Fitting a helical minibinder to a phage protein from Nitrososphaeria

The site on this target, a phage protein from Nitrososphaeria, mixes aromatic and aliphatic side chains with several acidic ones. A binder must cover the nonpolar surface without stranding the nearby charges away from water. All structures and outcomes described here were computed, not measured.

Target sequence: MVRVIVSTLSPLDDNRWSYHVEVTESDGSGSQTRHKVSMDKEYYEKISNGIIGPEDFVKKSFEFLSKREDKDSILKEFNIKQIREYFPEYETEIKKTIREA

Starting binder, 82 residues: SMQELEQMLFFIIVGLRRMAEEGSKKAAKAKEYVKEYKKRAKTEEKAVALLREVQEYIQENLPGPKEGREILAKLKVLLASQ

In silico complex, binder last:
């Protein structure tokens, strides 16, 4: 189990956001990774329909990743839309998570 | 670019995990090797060397599974550009 903390950074431009994400192990080790993530506004709207806020969407996405891969293996810098390239089920699963929230 | 090499390494880790979950001990062994050596591969040269080692291992040990075939196809393209 991990704890995911998302902080909004200055926007990259009018169409893209940037976030700092910290992932911390809950196992008492205190092991932590840090990630810089970008997200296209158009992609966020397409997948979330605005049902949750942008930071929550990033948080849910990292929770999805952490259930599947060790935090040390997750890319340090990427755009959220790239997740589907590694996990074809991502968009389906994240939409379910958003609906049930 | 180093980013492309790191993206390929993550793709490999994900594929090896899936094969390991399906029961492949060879994939589980390779996954731990890649995770460990990825930490040391701070330059493009070291990352490429790791990718070539992984390519050889998968060709010899995991060429049949869907994930292995996909990894080999992507590695062929990526490494040809190096």
């Amino acid at each position: 189990m991990v704890r995911v903390i998302v902080s909004t950074l200055s926007p990259l431009d009018d169409n893209r956001w940037s976030y700092h994400v910290e992932v911390t192990e809950s196992d008492g080790s205190g092991s932590q990774t840090r990630h810089k993530v970008s997200m296209d506004k158009e992609y966020y709207e397409k997948i979330s329909n605005g049902i949750i806020g942008p930071e929550d969407f990033v948080k849910k996405s990292f929770e999805f990743l952490s259930k599947r891969e060790d935090k040390d293996s997750i890319l340090k810098e990427f755009n959220i839309k790239q997740i589907r390239e590694y996990f074809p089920e991502y968009e389906t699963e994240i939409k379910k998570t958003i609906r049930e929230a | 670019s180093m980013q492309e090499l790191e993206q390929m390494l993550f793709f490999i880790i994900v594929g090896l995990r899936r094969m390991a979950e399906e029961g492949s001990k060879k994939a589980a062994k390779a996954k731990e090797y890649v995770k460990e050596y990825k930490k040391r591969a701070k330059t493009e040269e070291k990352a490429v060397a790791l990718l070539r080692e992984v390519q050889e291992y998968i060709q010899e040990n995991l060429p049949g599974p869907k994930e292995g075939r996909e990894i080999l196809a992507k590695l062929k393209v990526l490494l040809a550009s190096q």

The starting binder approached mainly through helix 1. Its Q7, F10, F11, I13 and V14 lay against the target, while R17, R18 and, from helix 2, K35 paired with target E69, E89 and D70, respectively. Each candidate was made from, and compared with, the best design so far, called the parent sequence.

1. The binder with F10K was predicted to be far weaker than the parent sequence. F10, in helix 1, had nestled among target E69, S73, I74, L75, Y86 and F87; with lysine, no reliable complex emerged. A charged, flexible chain was probably a poor replacement for a ring in this largely nonpolar hollow.

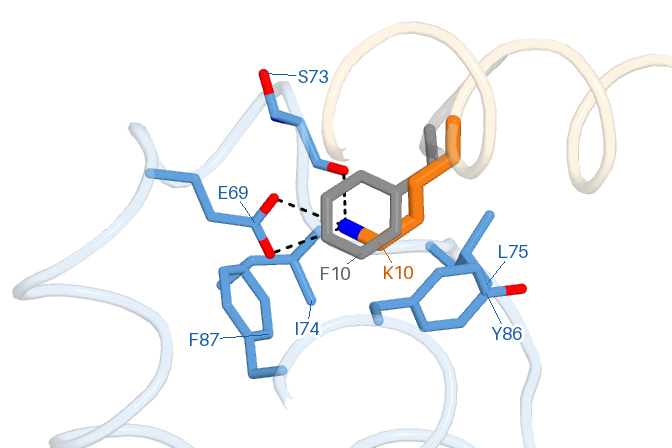
F10K beside target E69, S73, I74, L75, Y86 and F87, with the old side chain gray, the new one orange and target residues blue. Each close-up shows one of several predicted models, with close polar atoms joined by dashes; a bond that most other predictions lack is treated as absent in the text.

2. With E6R, predicted binding deteriorated sharply. E6, in helix 1, had only grazed target L75, yet the arginine candidate could not be placed with confidence. So slight a contact did not explain the loss.

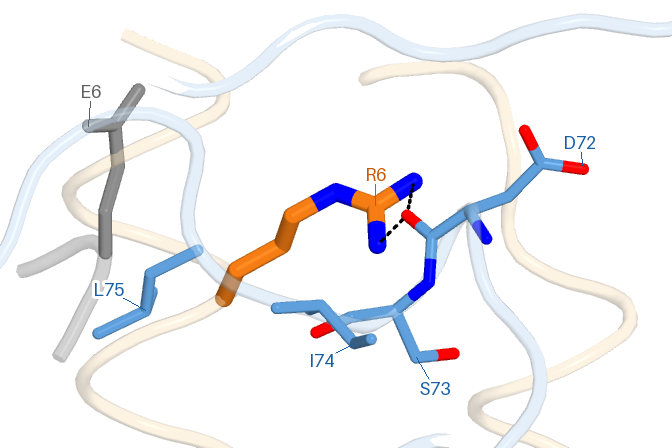
E6R near target D72, S73, I74 and L75.

3. Of the parent sequence and the F11W candidate, the parent was predicted to bind far better. Tryptophan rested on target Y86 as phenylalanine had, but farther along helix 1, R17 lost its packing against target E69 and R18 its salt bridge to target E89. The larger ring may have shifted the helix.

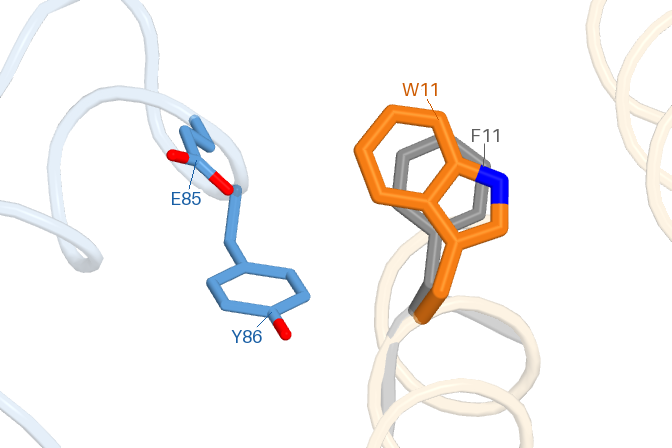
F11W beside target E85 and Y86.

4. The K29E candidate was computed to bind more strongly than the parent sequence. Neither residue at this helix 2 position touched the target steadily, so contacts did not account for the gain. Glutamate may have eased repulsion within the lysine-rich helix. K29E was carried forward.

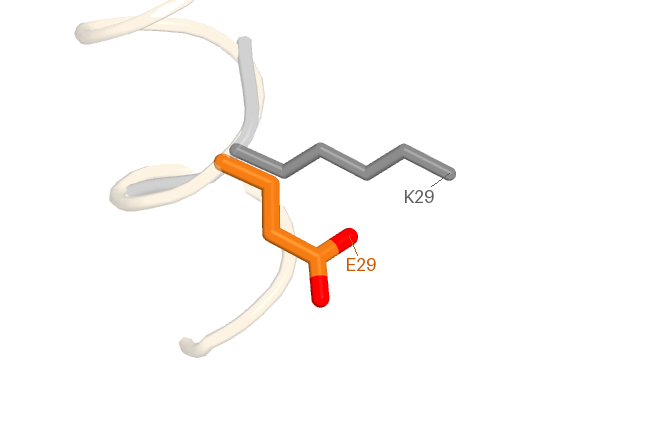
K29E, with no target residue near enough to be drawn.

5. For R18L, the prediction was a steep fall in binding. R18 had donated a hydrogen bond to the backbone of target Y86 and formed a salt bridge with target E89. Leucine can do neither, which plausibly explained why no dependable binding mode was found.

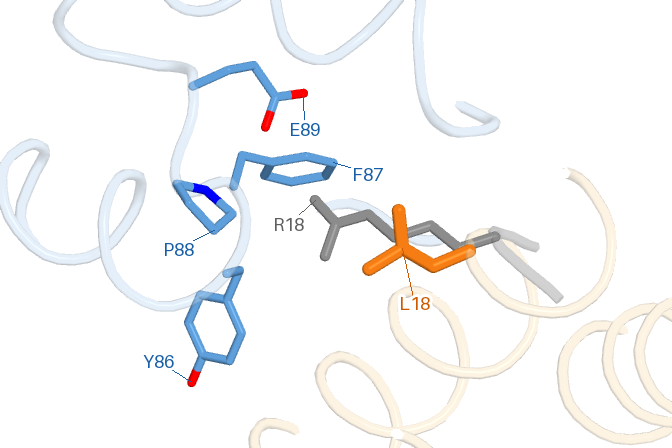
R18L beside target Y86, F87, P88 and E89.

6. Between the parent sequence and F10M, the prediction strongly favored the parent. Methionine kept position 10 hydrophobic, but the fit against target I74, L75, Y86 and F87 gave way to an uncertain placement. Nonpolar character alone seemed insufficient; the flat, rigid ring probably mattered too.

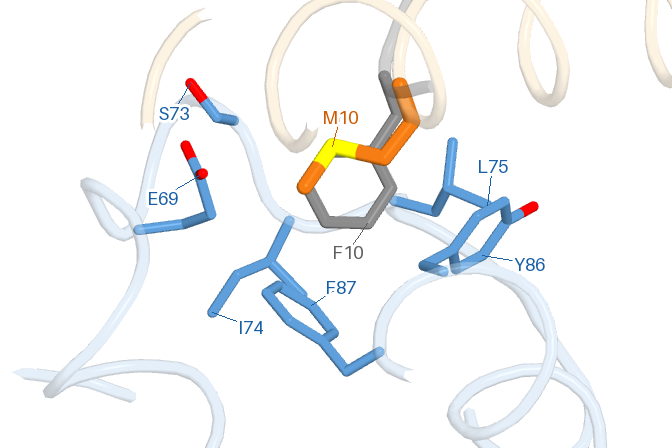
F10M among target E69, S73, I74, L75, Y86 and F87.

7. The binder with Q7E was predicted to be stronger than the parent sequence. Glutamate retained the glutamine's packing against target L75 and added a hydrogen bond to target Q82, while binder Q3 gained one to the backbone of target E77. A carboxylate is a good acceptor for a glutamine amide, and it may have steadied the start of helix 1. Q7E joined K29E in the parent sequence.

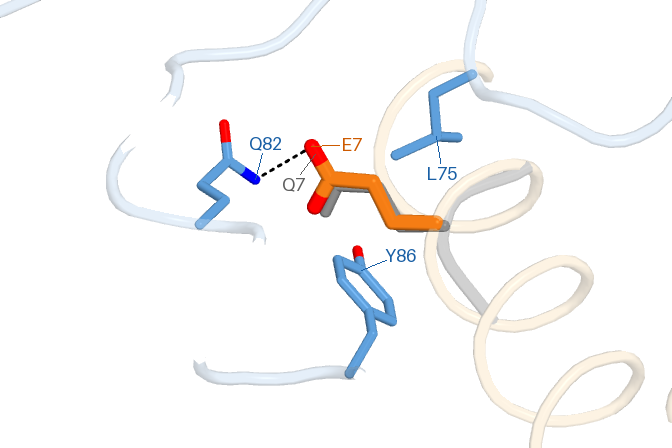
Q7E beside target L75, Q82 and Y86.

8. With K42T, predicted binding held about steady. This binder loop position had no persistent target contact as either lysine or threonine, so the lost charge apparently mattered little. The substitution was not kept.

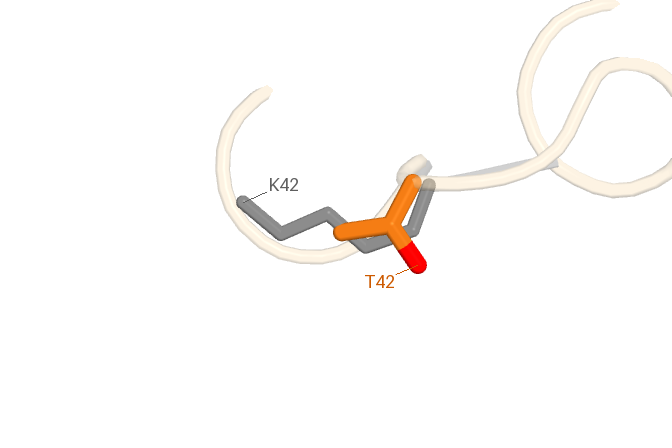
K42T, with no target residue close enough to show.

9. Of the parent sequence and E6V, the parent was by far the better predicted binder. The glancing contact of E6 with target L75 was replaced by no credible complex at all. Since arginine had also failed here, the glutamate may have contributed through overall charge or by stabilizing the helix near its N-terminus, though the contacts could not establish this.

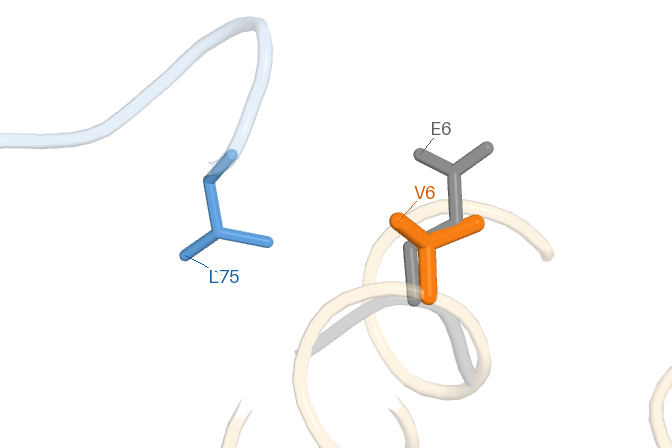
E6V near target L75, with the candidate laid onto the earlier design's pose.

10. The R18E candidate was computed to be much weaker than the parent sequence. Glutamate merely brushed target Y86, losing the backbone hydrogen bond and the salt bridge to target E89, which it would be expected to repel. A new salt bridge between binder K31 and target E69 did not compensate. Like leucine, glutamate offered no side-chain donor.

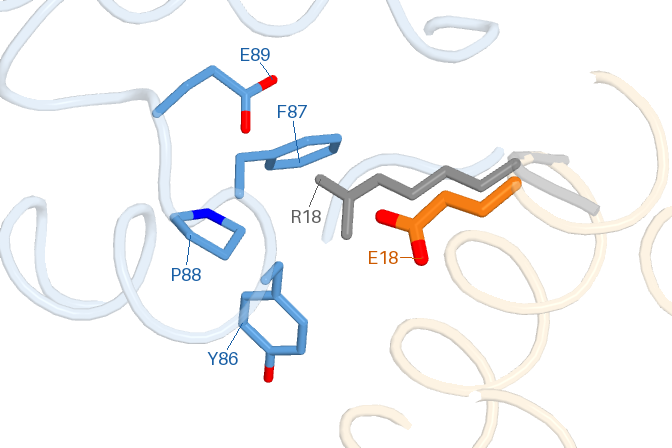
R18E beside target Y86, F87, P88 and E89.

11. Predicted binding dropped steeply with V14R. The compact valine in helix 1 had fitted against target E69 and F87, whereas arginine left the complex poorly defined. Although E69 offered an opposite charge, the space probably could not accept so long and polar a side chain.

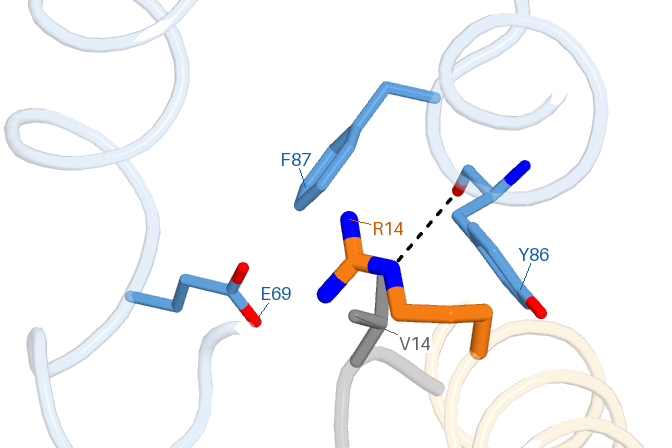
V14R beside target E69, Y86 and F87.

12. Between the parent sequence and E7W, the parent was expected to bind far better. Tryptophan kept the contact with target L75 and a hydrogen bond to Q82, and also packed against target F78, Q82, I83 and Y86. Binder Q3, E6 and F10 gained contacts with target Q82, L75 and L65, respectively. However, binder F10 lost target Y86, I13 lost target S73, and R18 lost its backbone hydrogen bond. The bulky ring apparently won local contact by displacing the rest of the helix.

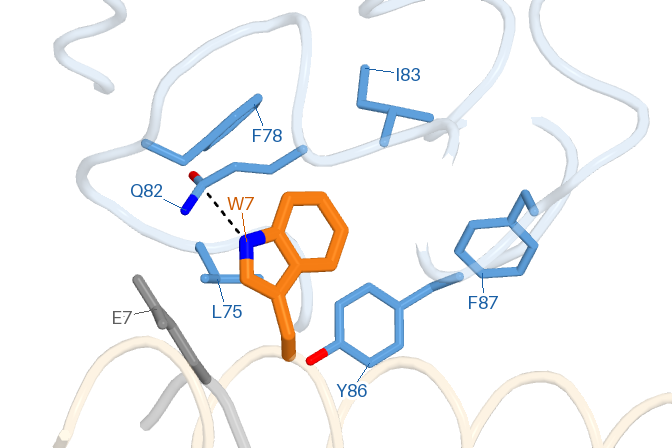
E7W among target L75, F78, Q82, I83, Y86 and F87.

13. The binder with L5F was comparable to the parent sequence in predicted strength. Although it belonged to helix 1, position 5 made no lasting target contact with either side chain, so the added ring seemingly had nothing to engage. Leucine was retained.

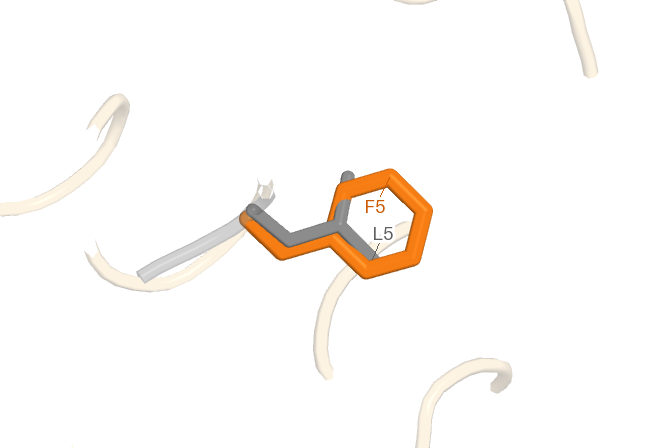
L5F, with no target residue within drawing range.

14. With P65F, predicted binding declined. Neither residue in this binder loop contacted the target steadily, leaving no direct explanation. Proline restricts the backbone, and its removal may have loosened the turn before helix 4.

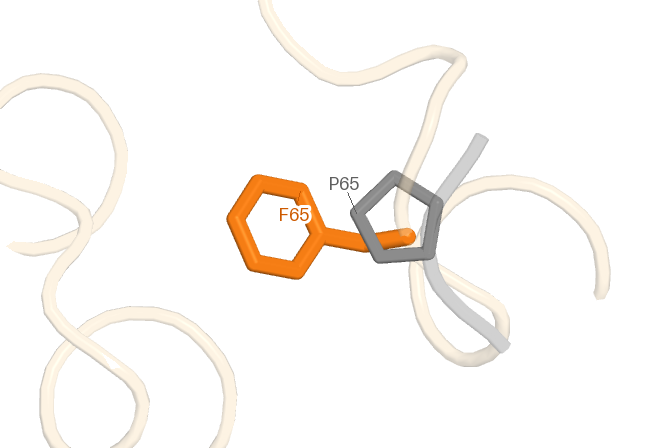
P65F, with no target residue near enough to appear.

15. Of the parent sequence and R18K, neither was clearly the better predicted binder. Lysine preserved the hydrogen bond to the backbone of target Y86 but not the salt bridge to target E89. Set beside the leucine and glutamate results, this suggested that a positively charged donor mattered more than that particular ion pair. R18 stayed.

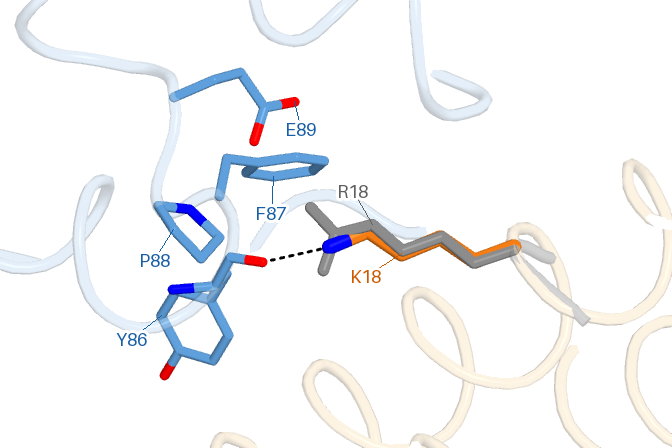
R18K beside target Y86, F87, P88 and E89.

16. The F10S candidate was predicted to be far weaker than the parent sequence. No trustworthy complex was obtained, and serine would have left the hollow by target I74, L75, Y86 and F87 largely empty. Charged, flexible nonpolar and small polar replacements had now all failed, pointing to the ring as an anchor.

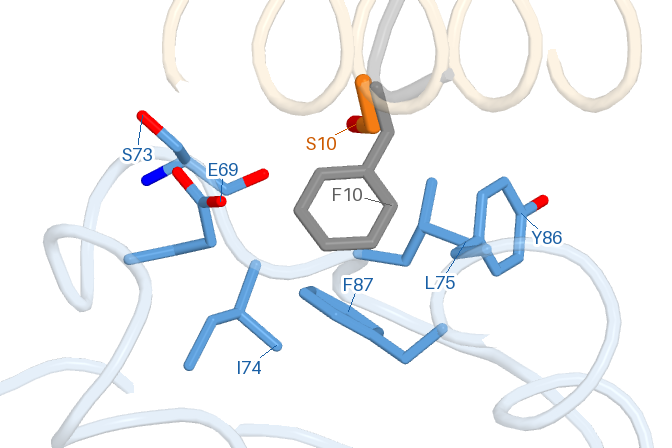
F10S laid onto the earlier design's pose, among target E69, S73, I74, L75, Y86 and F87.

17. For E7K, the computed outcome was poorer binding. Lysine still lay against target L75, but the hydrogen bond to target Q82 disappeared, as did that from binder Q3 to the backbone of target E77. These were the bonds that glutamate had brought, supporting the inference that a modestly sized acceptor suited position 7.

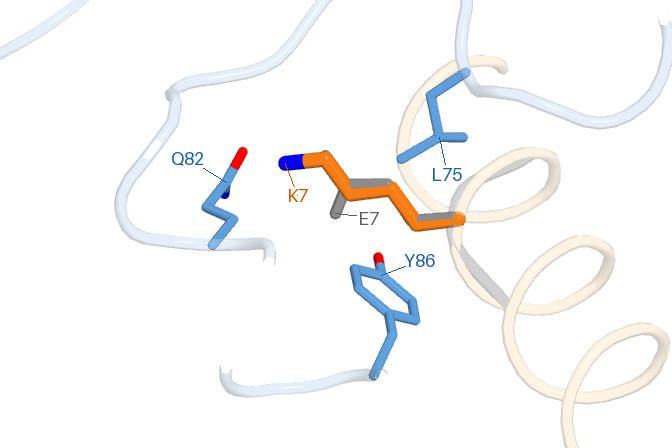
E7K beside target L75, Q82 and Y86.

18. Between the parent sequence and K66P, the prediction showed no real preference. Position 66, in helix 4, had no steady target contact before or after. Binder K39 gained packing against target D72, without evident benefit, and the substitution was not adopted.

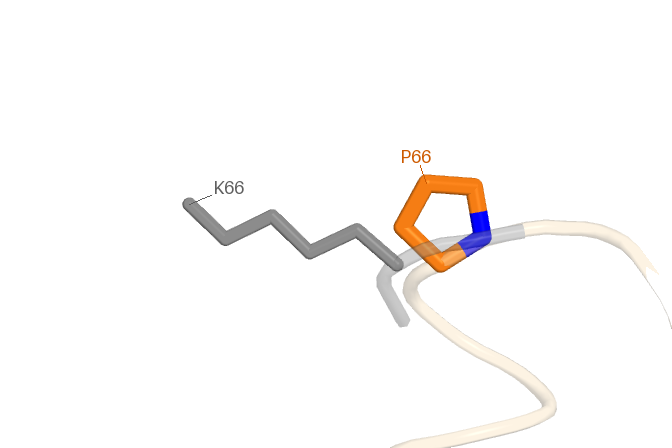
K66P, with no target residue close enough to be drawn.

The best design overall combined Q7E+K29E. It had a confidently modelled interface and was predicted to bind far better than the starting binder.

Final binder: SMQELEEMLFFIIVGLRRMAEEGSKKAAEAKEYVKEYKKRAKTEEKAVALLREVQEYIQENLPGPKEGREILAKLKVLLASQ

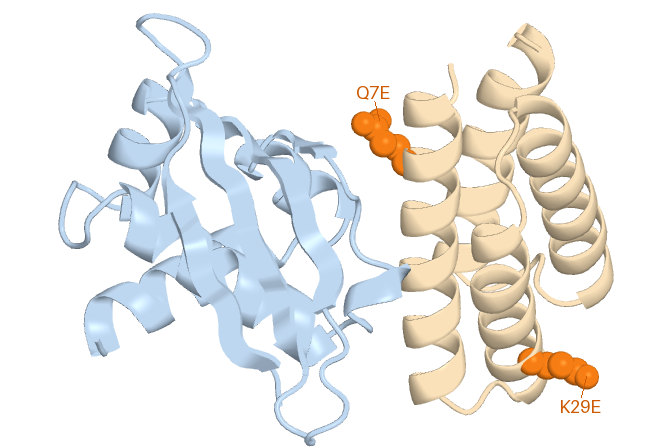
The whole final complex, with the target pale blue, the binder pale orange and the side chains changed by Q7E+K29E as orange spheres.

For this target, the predictions favored a helix with a closely fitted nonpolar center: phenylalanine at binder position 10 against target I74, L75, Y86 and F87, phenylalanine rather than tryptophan at 11, and compact valine at 14. Polar groups secured the ends, with glutamate at 7 accepting a hydrogen bond from target Q82 and arginine or lysine at 18 donating one to the backbone of target Y86. Binder Q3, I13, R17 and K35 also made contacts, but were never varied.

The predictions disfavored tryptophan or lysine at 7, lysine, methionine or serine at 10, arginine at 14, and loss of the positive donor at 18. They also favored keeping binder E6 and P65 and placing glutamate at 29, although these residues touched the target little or not at all.